# Interface chemistry of an antibody Fv designed against a YozE SAM-like fold

The target is a YozE SAM-like fold from Sphingomonadaceae.

Target sequence: MMANVADQSTAVDEAFGTWLVKQDGRGGLIGNLATALKADRTFPRAADPEGVRKFMGDRRAGGDDWEALEDAELEWRCY

Starting Fv, numbered sequentially along each chain: VH: QVQLVQSGAEVKKPGASVKVSCKAFGYTFTDYLIHWVRQAPGQGLEWVGWIDPENGDTNYAQKFQGRVTMTRDTSISTAYMELSRLRSDDTAVYYCARSTADNFMLDIWGQGTMVTVSS VL: DIQMTQSPSSVSASVGDRVTIACRASESVGYNLNWYQQRPGKAPQLLIYAVSFVESGVPSRFSGSGSGTDFTLTINSLQPEDFATYYCQQSKSGRLTFGGGTKLEIK

Predicted structure:
């Protein structure tokens, strides 16, 4: 993993929730999830992946959203 | 308490139509899709389609296109399924069930309505 | 439409046994896979959603796994009330299909 700014546990400066809602223009499952989360005023934009998983679980998110979240976390961690 | 209550059993002749109702209680009717699922005696579950009560949009299984019409009346929190040109193999229990538009898990089911088609 | 194949169509087991039920989709459904239990004479009840999430009130002996095209429902330590028919269901693209069902009978 190339980590030019942060250590292994904090490779990115941007919180996962904040990064995720910015993906609303990319299309696909991640784009659809991002669009839905961006529209939800209660979404915890400062959350790490566990916080986003809890939010989605509390709302009983569907299978496409869980697939999108798994892929999004991988992208966010790896740049 | 969240529940779906369906109309009573129907006996029909081939060629007739049947209209089954599904009344929602204990939740905001327009927040959830209403699905219809049927089960012929001794057989498995077969999805018929859904209606979005908020706007009336529908999605029907290909097998039922042209014979099924789903409607709703939001003032009484009730969904309807009408199946036309009935055949003996339409004999089944017809269930309504709800889901959200974001996921399609059927978390609340009606008690079922037996429709018998016989000559 | 996406075809869902369940196996076995029936299984006999004893109280206390571990049972697995398989469900296969004709094309990937991702995580859009749910499981239902239907006791004789009753409406189906949601058991597991999104492959592995157990519905509120469902005993912990039930679990789901898999992804894509191949999915498994597992019941650990069968109880008398678990003798029922089980259905998988996919919902990719908002169009639902059910597996043919697996009848679980007491041996």
């Amino acid at each position: 993993m190339m980590a030019n700014v942060a250590d292994q546990s904090t490779a990115v400066d941007e919180a996962f929730g904040t990064w995720l809602v910015k993906q609303d223009g990319r299309g696909g499952l991640i784009g659809n999830l991002a669009t839905a989360l961006k529209a939800d005023r209660t979404f915890p934009r400062a959350a790490d992946p566990e916080g986003v998983r809890k939010f989605m679980g509390d709302r009983r998110a569907g299978g496409d959203d869980w697939e999108a979240l798994e892929d999004a976390e991988l992208e966010w961690r790896c740049y | 308490q969240v529940q779906l209550v369906q109309s009573g059993a129907e006996v029909k002749k081939p060629g007739a139509s049947v209209k089954v109702s599904c009344k929602a209680f204990g939740y905001t009717f327009t927040d959830y899709l209403i699905h219809w699922v049927r089960q012929a005696p001794g057989q498995g579950l077969e999805w018929v389609g859904w209606i979005d009560p908020e706007n009336g949009d529908t999605n029907y299984a290909q097998k039922f296109q042209g014979r099924v019409t789903m409607t709703r009346d939001t003032s009484i929190s009730t969904a309807y399924m009408e199946l036309s040109r009935l055949r003996s193999d339409d004999t089944a229990v017809y269930y309504c069930a709800r889901s959200t538009a974001d996921n399609f898990m059927l978390d609340i089911w009606g008690q079922g309505t037996m429709v018998t088609v016989s000559s | 439409d996406i075809q869902m194949t369940q196996s076995p169509s029936s299984v006999s087991a004893s109280v206390g046994d571990r049972v697995t039920i398989a469900c296969r989709a004709s094309e990937s459904v991702g995580y859009n896979l749910n499981w239902y239990q239907q006791r004789p004479g009753k409406a189906p009840q949601l058991l597991i959603y999104a492959v592995s999430f157990v519905e509120s009130g469902v005993p912990s002996r039930f679990s789901g796994s898999g992804s894509g095209t191949d999915f498994t429902l597992t019941i650990n330590s069968l109880q008398p009330e678990d003798f029922a028919t089980y259905y998988c269901q996919q919902s990719k693209s908002g169009r639902l299909t059910f597996g043919g069902g697996t009848k679980l009978e007491i041996k």

All structures and binding outcomes described here are computed predictions, and none has been measured experimentally.

## The light chain and CDR-H3 around target Arg60

The first mutant, light Tyr31Thr + Tyr49Asp, is a predicted loss for binding. In the starting design, light Tyr31 in CDR-L1 lies against target Gly63 and Glu67 and hydrogen-bonds to Glu70, while light Tyr49 in the framework grazes target Arg60. The mutant cannot be placed reliably on the target. Threonine probably lacks the reach and surface of the ring, although either replacement could be responsible. The starting sequence remains the working design, the best so far and the parent of the next mutant.

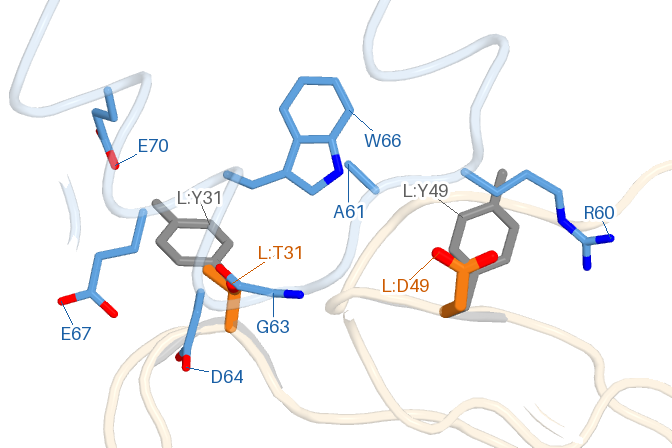
Light Tyr31Thr + Tyr49Asp laid onto the earlier pose, with old side chains gray, new ones orange, and target Arg60, Ala61, Gly63, Asp64, Trp66, Glu67 and Glu70 blue. These views use one predicted model apiece and draw its polar contacts as dashes; the discussion ignores those that don't recur across predictions.

The model indicates that heavy Ala101Gly + Asn103Gly leaves the interface about as strong as before. Heavy position 101 makes no lasting contact in either form. Heavy Asn103 gives up its hydrogen bond to the backbone of target Arg60, and the glycine only brushes target Gly62. Heavy Met105 also leaves Arg60, and heavy Asp102 approaches the similarly charged target Asp65. The lost contacts appear dispensable, but the mutant is not retained.

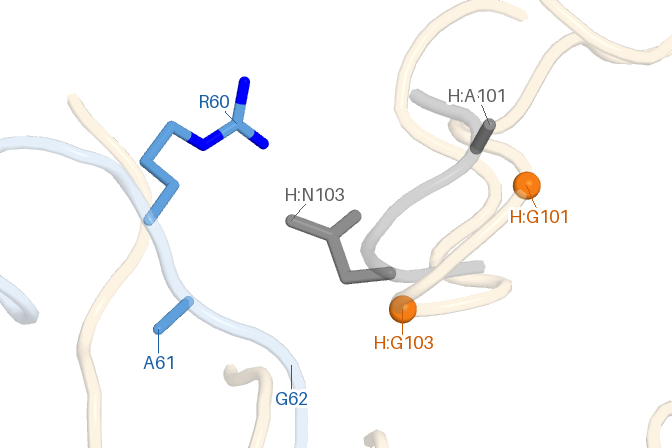
Heavy Ala101Gly + Asn103Gly, with target Arg60, Ala61 and Gly62.

When the binder is modified through heavy Met105Asp + light Asn32Ser, its predicted affinity holds steady. Heavy position 105 exchanges packing against target Arg60 for a salt bridge to it. Light Asn32 rests on target Gly63 and hydrogen-bonds to the backbone of Gly63 and Asp64 and to the Asp64 side chain, whereas serine keeps no stable contact. The binder shifts: light Phe53 meets target Lys54 and Gly57, heavy Asp107 loses its salt bridge to Arg60, and light Tyr31 lifts off Gly63 and Glu67. Gains and losses may cancel, and the working design is unchanged.

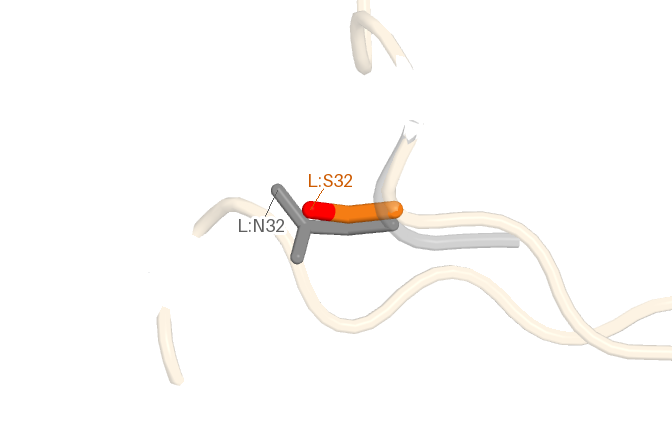
Light Asn32Ser, with the old binder laid onto the new pose and no target residue near enough to draw.

Heavy Ala101Ser is predicted to be binding-neutral. Neither alanine nor serine engages the target consistently, so the added hydroxyl presumably finds no partner there. Alanine is kept.

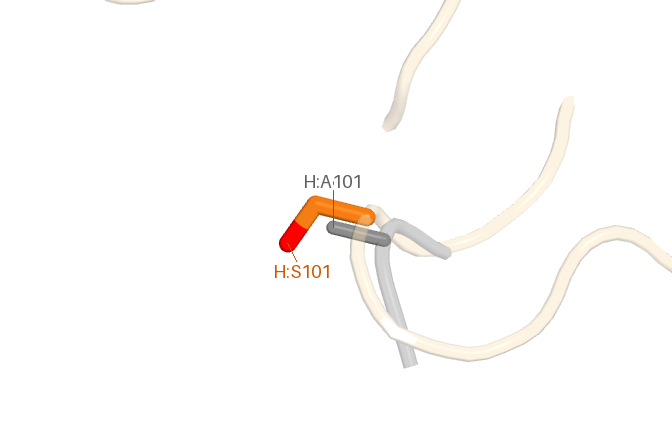
Heavy Ala101Ser, with the old binder laid onto the new pose and no target residue within drawing range.

According to the model, heavy Asn103Leu weakens the interface. Leucine cannot reproduce the side-chain hydrogen bonding of asparagine, which here reaches the backbone of target Arg60, and no dependable pose emerges. Because the earlier glycine mutant loses that bond without net cost, the likelier difficulty is a bulky nonpolar group beside the target's loop. The replacement is discarded.

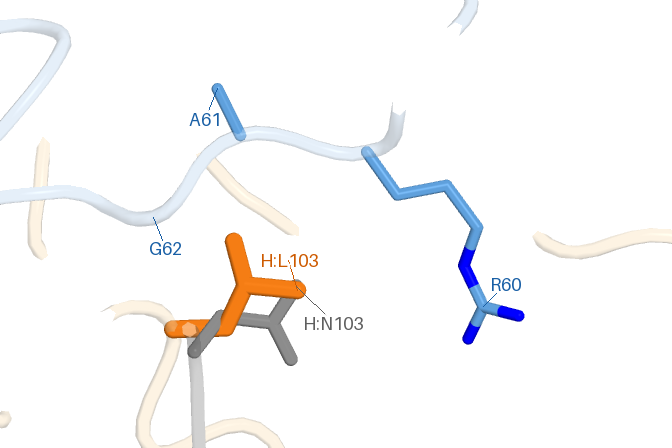
Heavy Asn103Leu, with target Arg60, Ala61 and Gly62.

## CDR-L1 and CDR-L2 along the target helix

With light Asn32Arg, the binder's expected affinity falls. Asparagine hydrogen-bonds to target Gly63 and Asp64, where the loop gives way to a helix, but the arginine mutant has no well-defined placement. A positive charge might seem suited to Asp64, yet the long side chain probably cannot fit so close to the backbone. Asparagine stays.

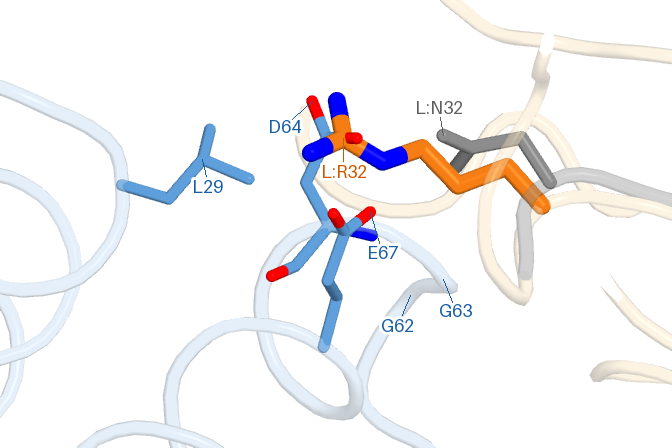
Light Asn32Arg laid onto the earlier pose, with target Leu29, Gly62, Gly63, Asp64 and Glu67.

Light Phe53Ser is neutral for predicted binding. The phenylalanine in CDR-L2 leans on target Trp66, which serine scarcely reaches. This aromatic contact therefore seems to contribute little, and with nothing gained the working design keeps phenylalanine.

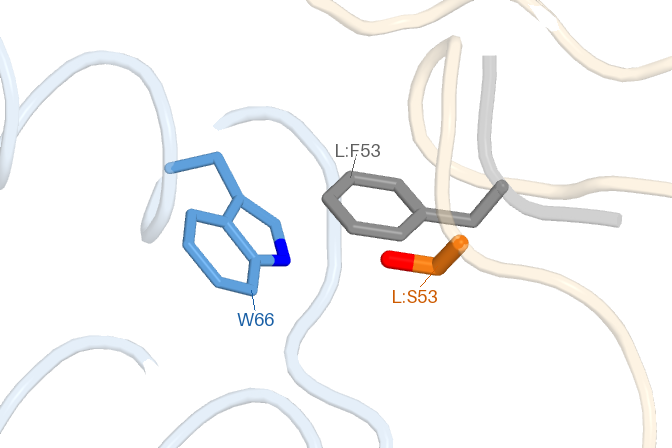
Light Phe53Ser, with target Trp66.

The model finds that light Gly30Arg strengthens the interface. Glycine only skims target Glu67, whereas arginine lies along it and forms salt bridges with target Glu67, Glu70 and Asp71. These acids cluster on neighbouring turns of the helix, a natural site for a long, positively charged side chain. The hydrogen bond from heavy Asn103 to target Arg60 disappears, apparently at an affordable cost. This mutant becomes the working design.

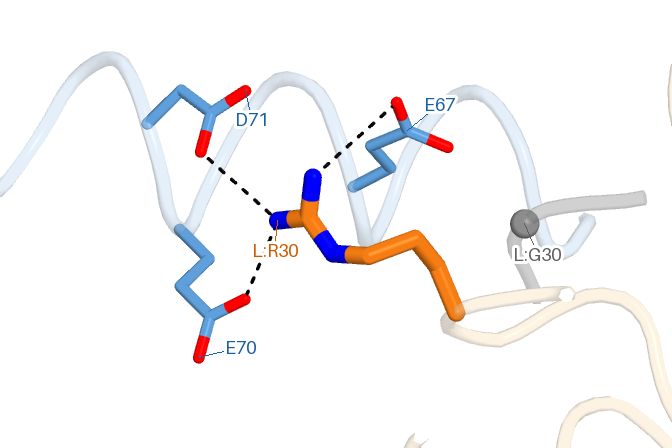
Light Gly30Arg, with target Glu67, Glu70 and Asp71.

## Side chains facing the target loop and helix

Heavy Ala101Lys + Met105Pro is a large predicted loss for binding. In the working design, heavy Ala101 has no persistent contact and heavy Met105 rests against target Arg60; the mutant's position is uncertain. Other mutants give up the methionine packing without net harm, so proline may instead distort CDR-H3, or lysine may add an unfavourable charge. The two effects cannot be separated, and neither replacement is kept.

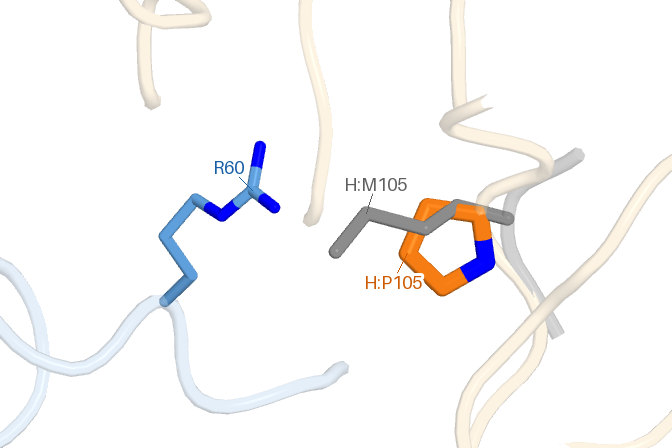
Heavy Met105Pro, with target Arg60.

In the model, light Tyr49Asp + Glu55Trp greatly weakens the interface. Light Tyr49 now sits against target Arg60, and light Glu55 forms a salt bridge with the same residue. The mutant, which yields no credible complex, removes both the ring and the charge from their places. Swapping the aromatic and acidic positions apparently does not rebuild the arginine's surroundings, and the pair is dropped.

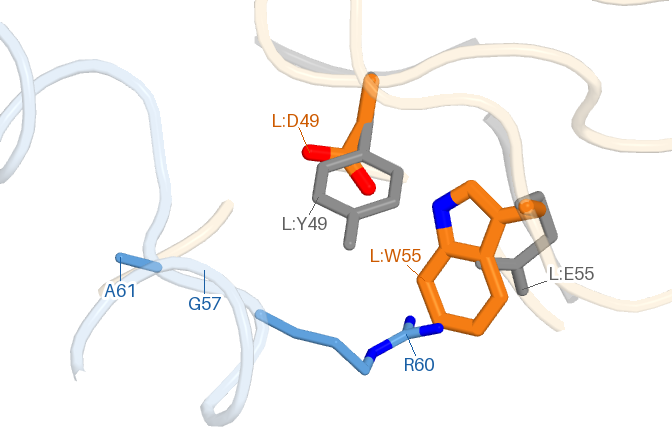
Light Tyr49Asp + Glu55Trp laid onto the earlier pose, with target Gly57, Arg60 and Ala61.

When heavy Asp107Pro + light Tyr31Pro is introduced, computed affinity falls sharply. Heavy Asp107 forms a salt bridge with target Arg60, while light Tyr31 now covers target Gly63, Trp66, Glu67 and Glu70 and hydrogen-bonds to Glu70. Proline offers neither charge nor aromatic surface and may also bend the backbone unfavourably in either chain. No reliable pose results, and the working design stands.

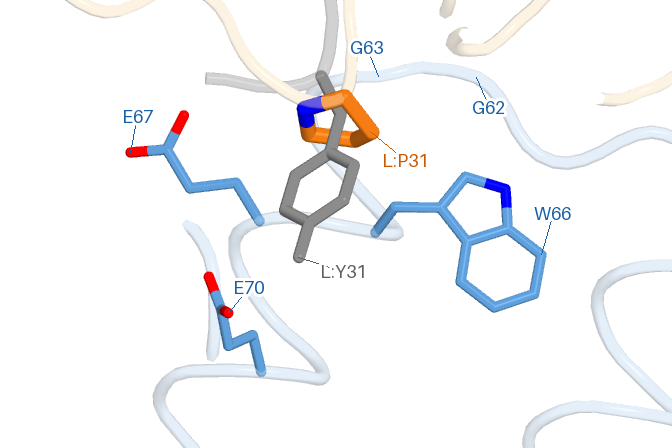
Light Tyr31Pro laid onto the earlier pose, with target Gly62, Gly63, Trp66, Glu67 and Glu70.

Light Tyr31Ala is a major loss for predicted binding. This mutant also lacks a settled placement, and it isolates a position previously changed only in pairs. A methyl group can neither span the helix from target Gly63 to Glu70 nor hydrogen-bond to Glu70, which suggests that the tyrosine anchors CDR-L1 on the target. Tyrosine is retained.

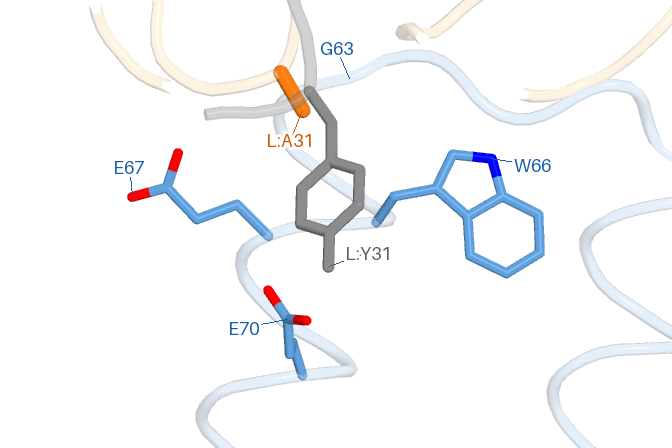
Light Tyr31Ala, with target Gly63, Trp66, Glu67 and Glu70.

The model indicates that light Arg30Gly + Asn32Phe severely weakens the interface. The reversion removes the arginine that pairs with target Glu67, Glu70 and Asp71, while phenylalanine puts a large ring where asparagine fits against target Gly63 and bonds to Asp64. Lost attraction and crowding may both contribute, but the pose is too uncertain to confirm either. The mutant is set aside.

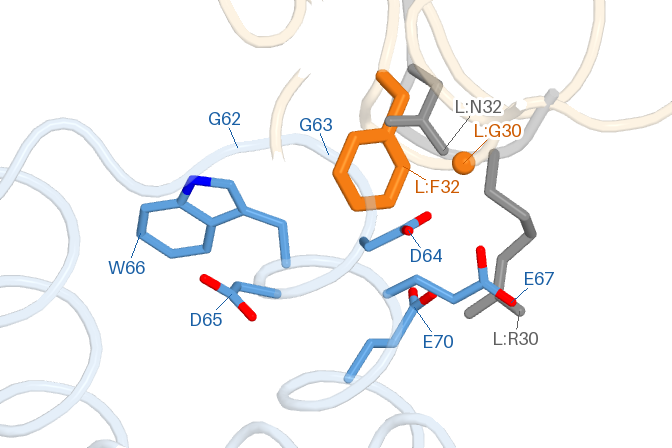
Light Arg30Gly + Asn32Phe laid onto the earlier pose, with target Gly62, Gly63, Asp64, Asp65, Trp66, Glu67 and Glu70.

With light Glu55Arg, the binder's predicted affinity drops steeply. The glutamate that pairs with target Arg60 becomes a residue of the same charge as its former partner, and no convincing complex is found. Attraction probably turns into repulsion, although added bulk could also matter, as it could for the earlier tryptophan. Glutamate remains.

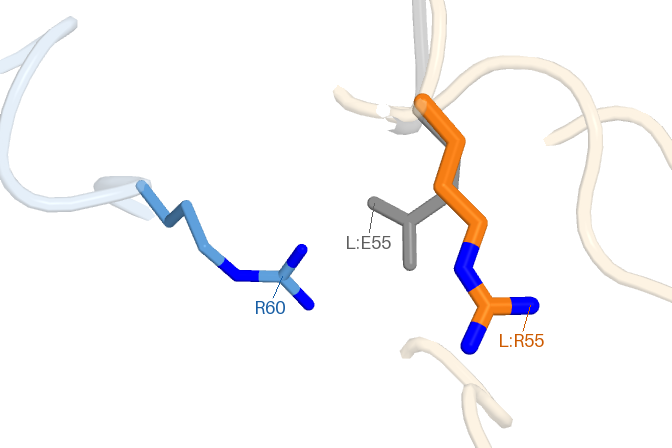
Light Glu55Arg laid onto the earlier pose, with target Arg60.

## CDR-H3 and the neighbouring light-chain loops

Heavy Phe104Asp + light Ser93Asn is a predicted gain for binding. Neither position, in CDR-H3 and CDR-L3 respectively, holds a stable contact with the target before or after, so the contacts do not explain the result. Neither replacement can be credited alone, and both enter the working design.

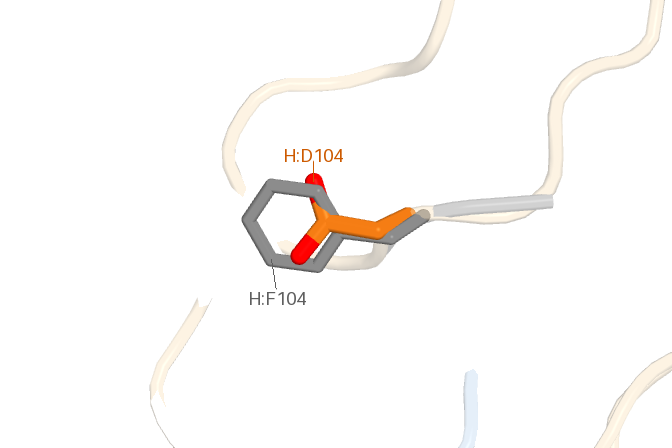
Heavy Phe104Asp, with no target residue close enough to be drawn.

According to the model, heavy Asp104Glu + light Asn32Met weakens the interface greatly. Heavy Asp104 has no regular partner on the target, whereas light Asn32 nestles against target Gly63 and hydrogen-bonds to Gly63 and Asp64. The mutant cannot be positioned with confidence. Crowding by methionine would agree with the arginine and phenylalanine mutants at light position 32, though the heavy-chain replacement may contribute. Neither is carried forward.

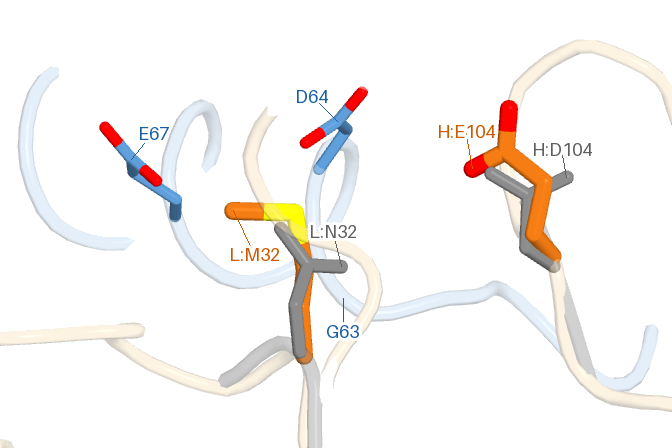
Heavy Asp104Glu + light Asn32Met laid onto the earlier pose, with target Gly63, Asp64 and Glu67.

When the binder is modified through heavy Asn103Gly + light Leu96Val, its computed affinity rises. Heavy Asn103 touches target Gly62 in the working design, but glycine makes no lasting contact, and neither does light position 96 in either form. Heavy Asp104 gains a hydrogen bond to the backbone of target Gly63, while heavy Met105 leaves target Arg60 and heavy Asp102 nears the like charge of target Asp64. Glycine may give CDR-H3 the flexibility to bring Asp104 into place, an opportunity absent from the earlier glycine mutant with its Phe104, but a role for valine cannot be excluded. Both replacements are adopted.

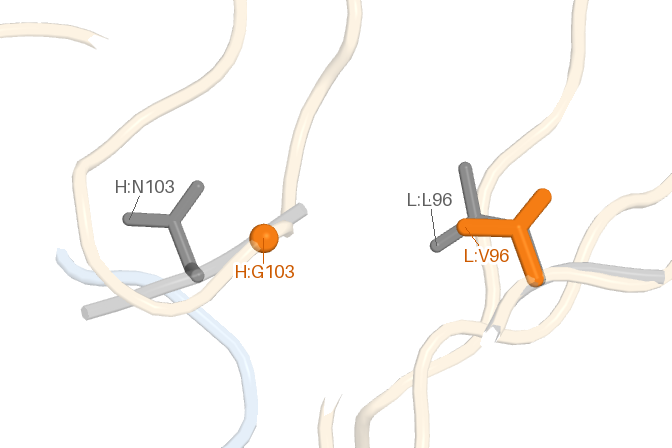
Heavy Asn103Gly + light Leu96Val, with the old binder laid onto the new pose and no target residue near enough to show.

## The interface as a whole

This last mutant is the best design overall. It carries heavy Asn103Gly + Phe104Asp and light Gly30Arg + Ser93Asn + Leu96Val, has a confidently modelled interface, and is predicted to bind far better than the starting Fv.

Final design: VH: QVQLVQSGAEVKKPGASVKVSCKAFGYTFTDYLIHWVRQAPGQGLEWVGWIDPENGDTNYAQKFQGRVTMTRDTSISTAYMELSRLRSDDTAVYYCARSTADGDMLDIWGQGTMVTVSS VL: DIQMTQSPSSVSASVGDRVTIACRASESVRYNLNWYQQRPGKAPQLLIYAVSFVESGVPSRFSGSGSGTDFTLTINSLQPEDFATYYCQQSKNGRVTFGGGTKLEIK

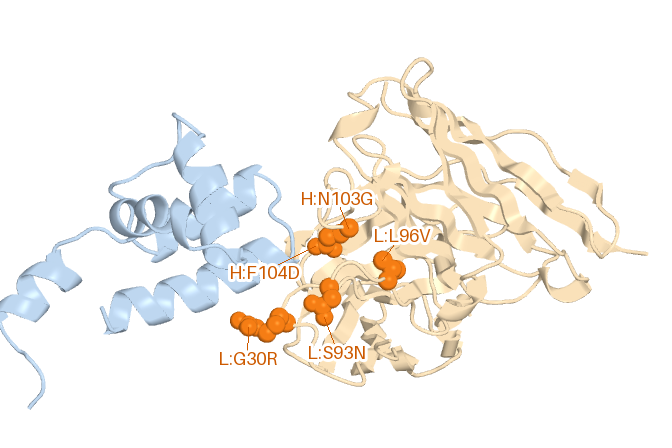
The whole final complex, with the target pale blue, the binder pale orange and the side chains that differ from the start as orange spheres.

The predictions favour a binder whose CDR-L1 complements the target's acidic helix. Light position 30 is best served by a long cation that reaches target Glu67, Glu70 and Asp71, with light Lys92 also pairing with Glu67 in the final complex. Light position 31 calls for a tyrosine that lies along the helix and bonds to Glu70. Light position 32 suits a compact polar residue beside target Gly63 and Asp64: asparagine supplies hydrogen bonds, and serine is tolerated in one paired mutant.

Around target Arg60, the favoured charge is the opposite. Light Glu55 and heavy Asp107 provide acids and light Tyr49 a ring, although only Glu55 is tested alone. In CDR-H3, the best combination has glycine at heavy position 103 beside an aspartate at 104 that reaches the target backbone. Packing by heavy Met105 and light Phe53 appears optional.

The predictions argue against trimming light Tyr31, enlarging light Asn32, placing a positive charge at light position 55, or putting nonpolar bulk at heavy position 103. Prolines in the contacting loops are also disfavoured, though that evidence comes only from paired replacements.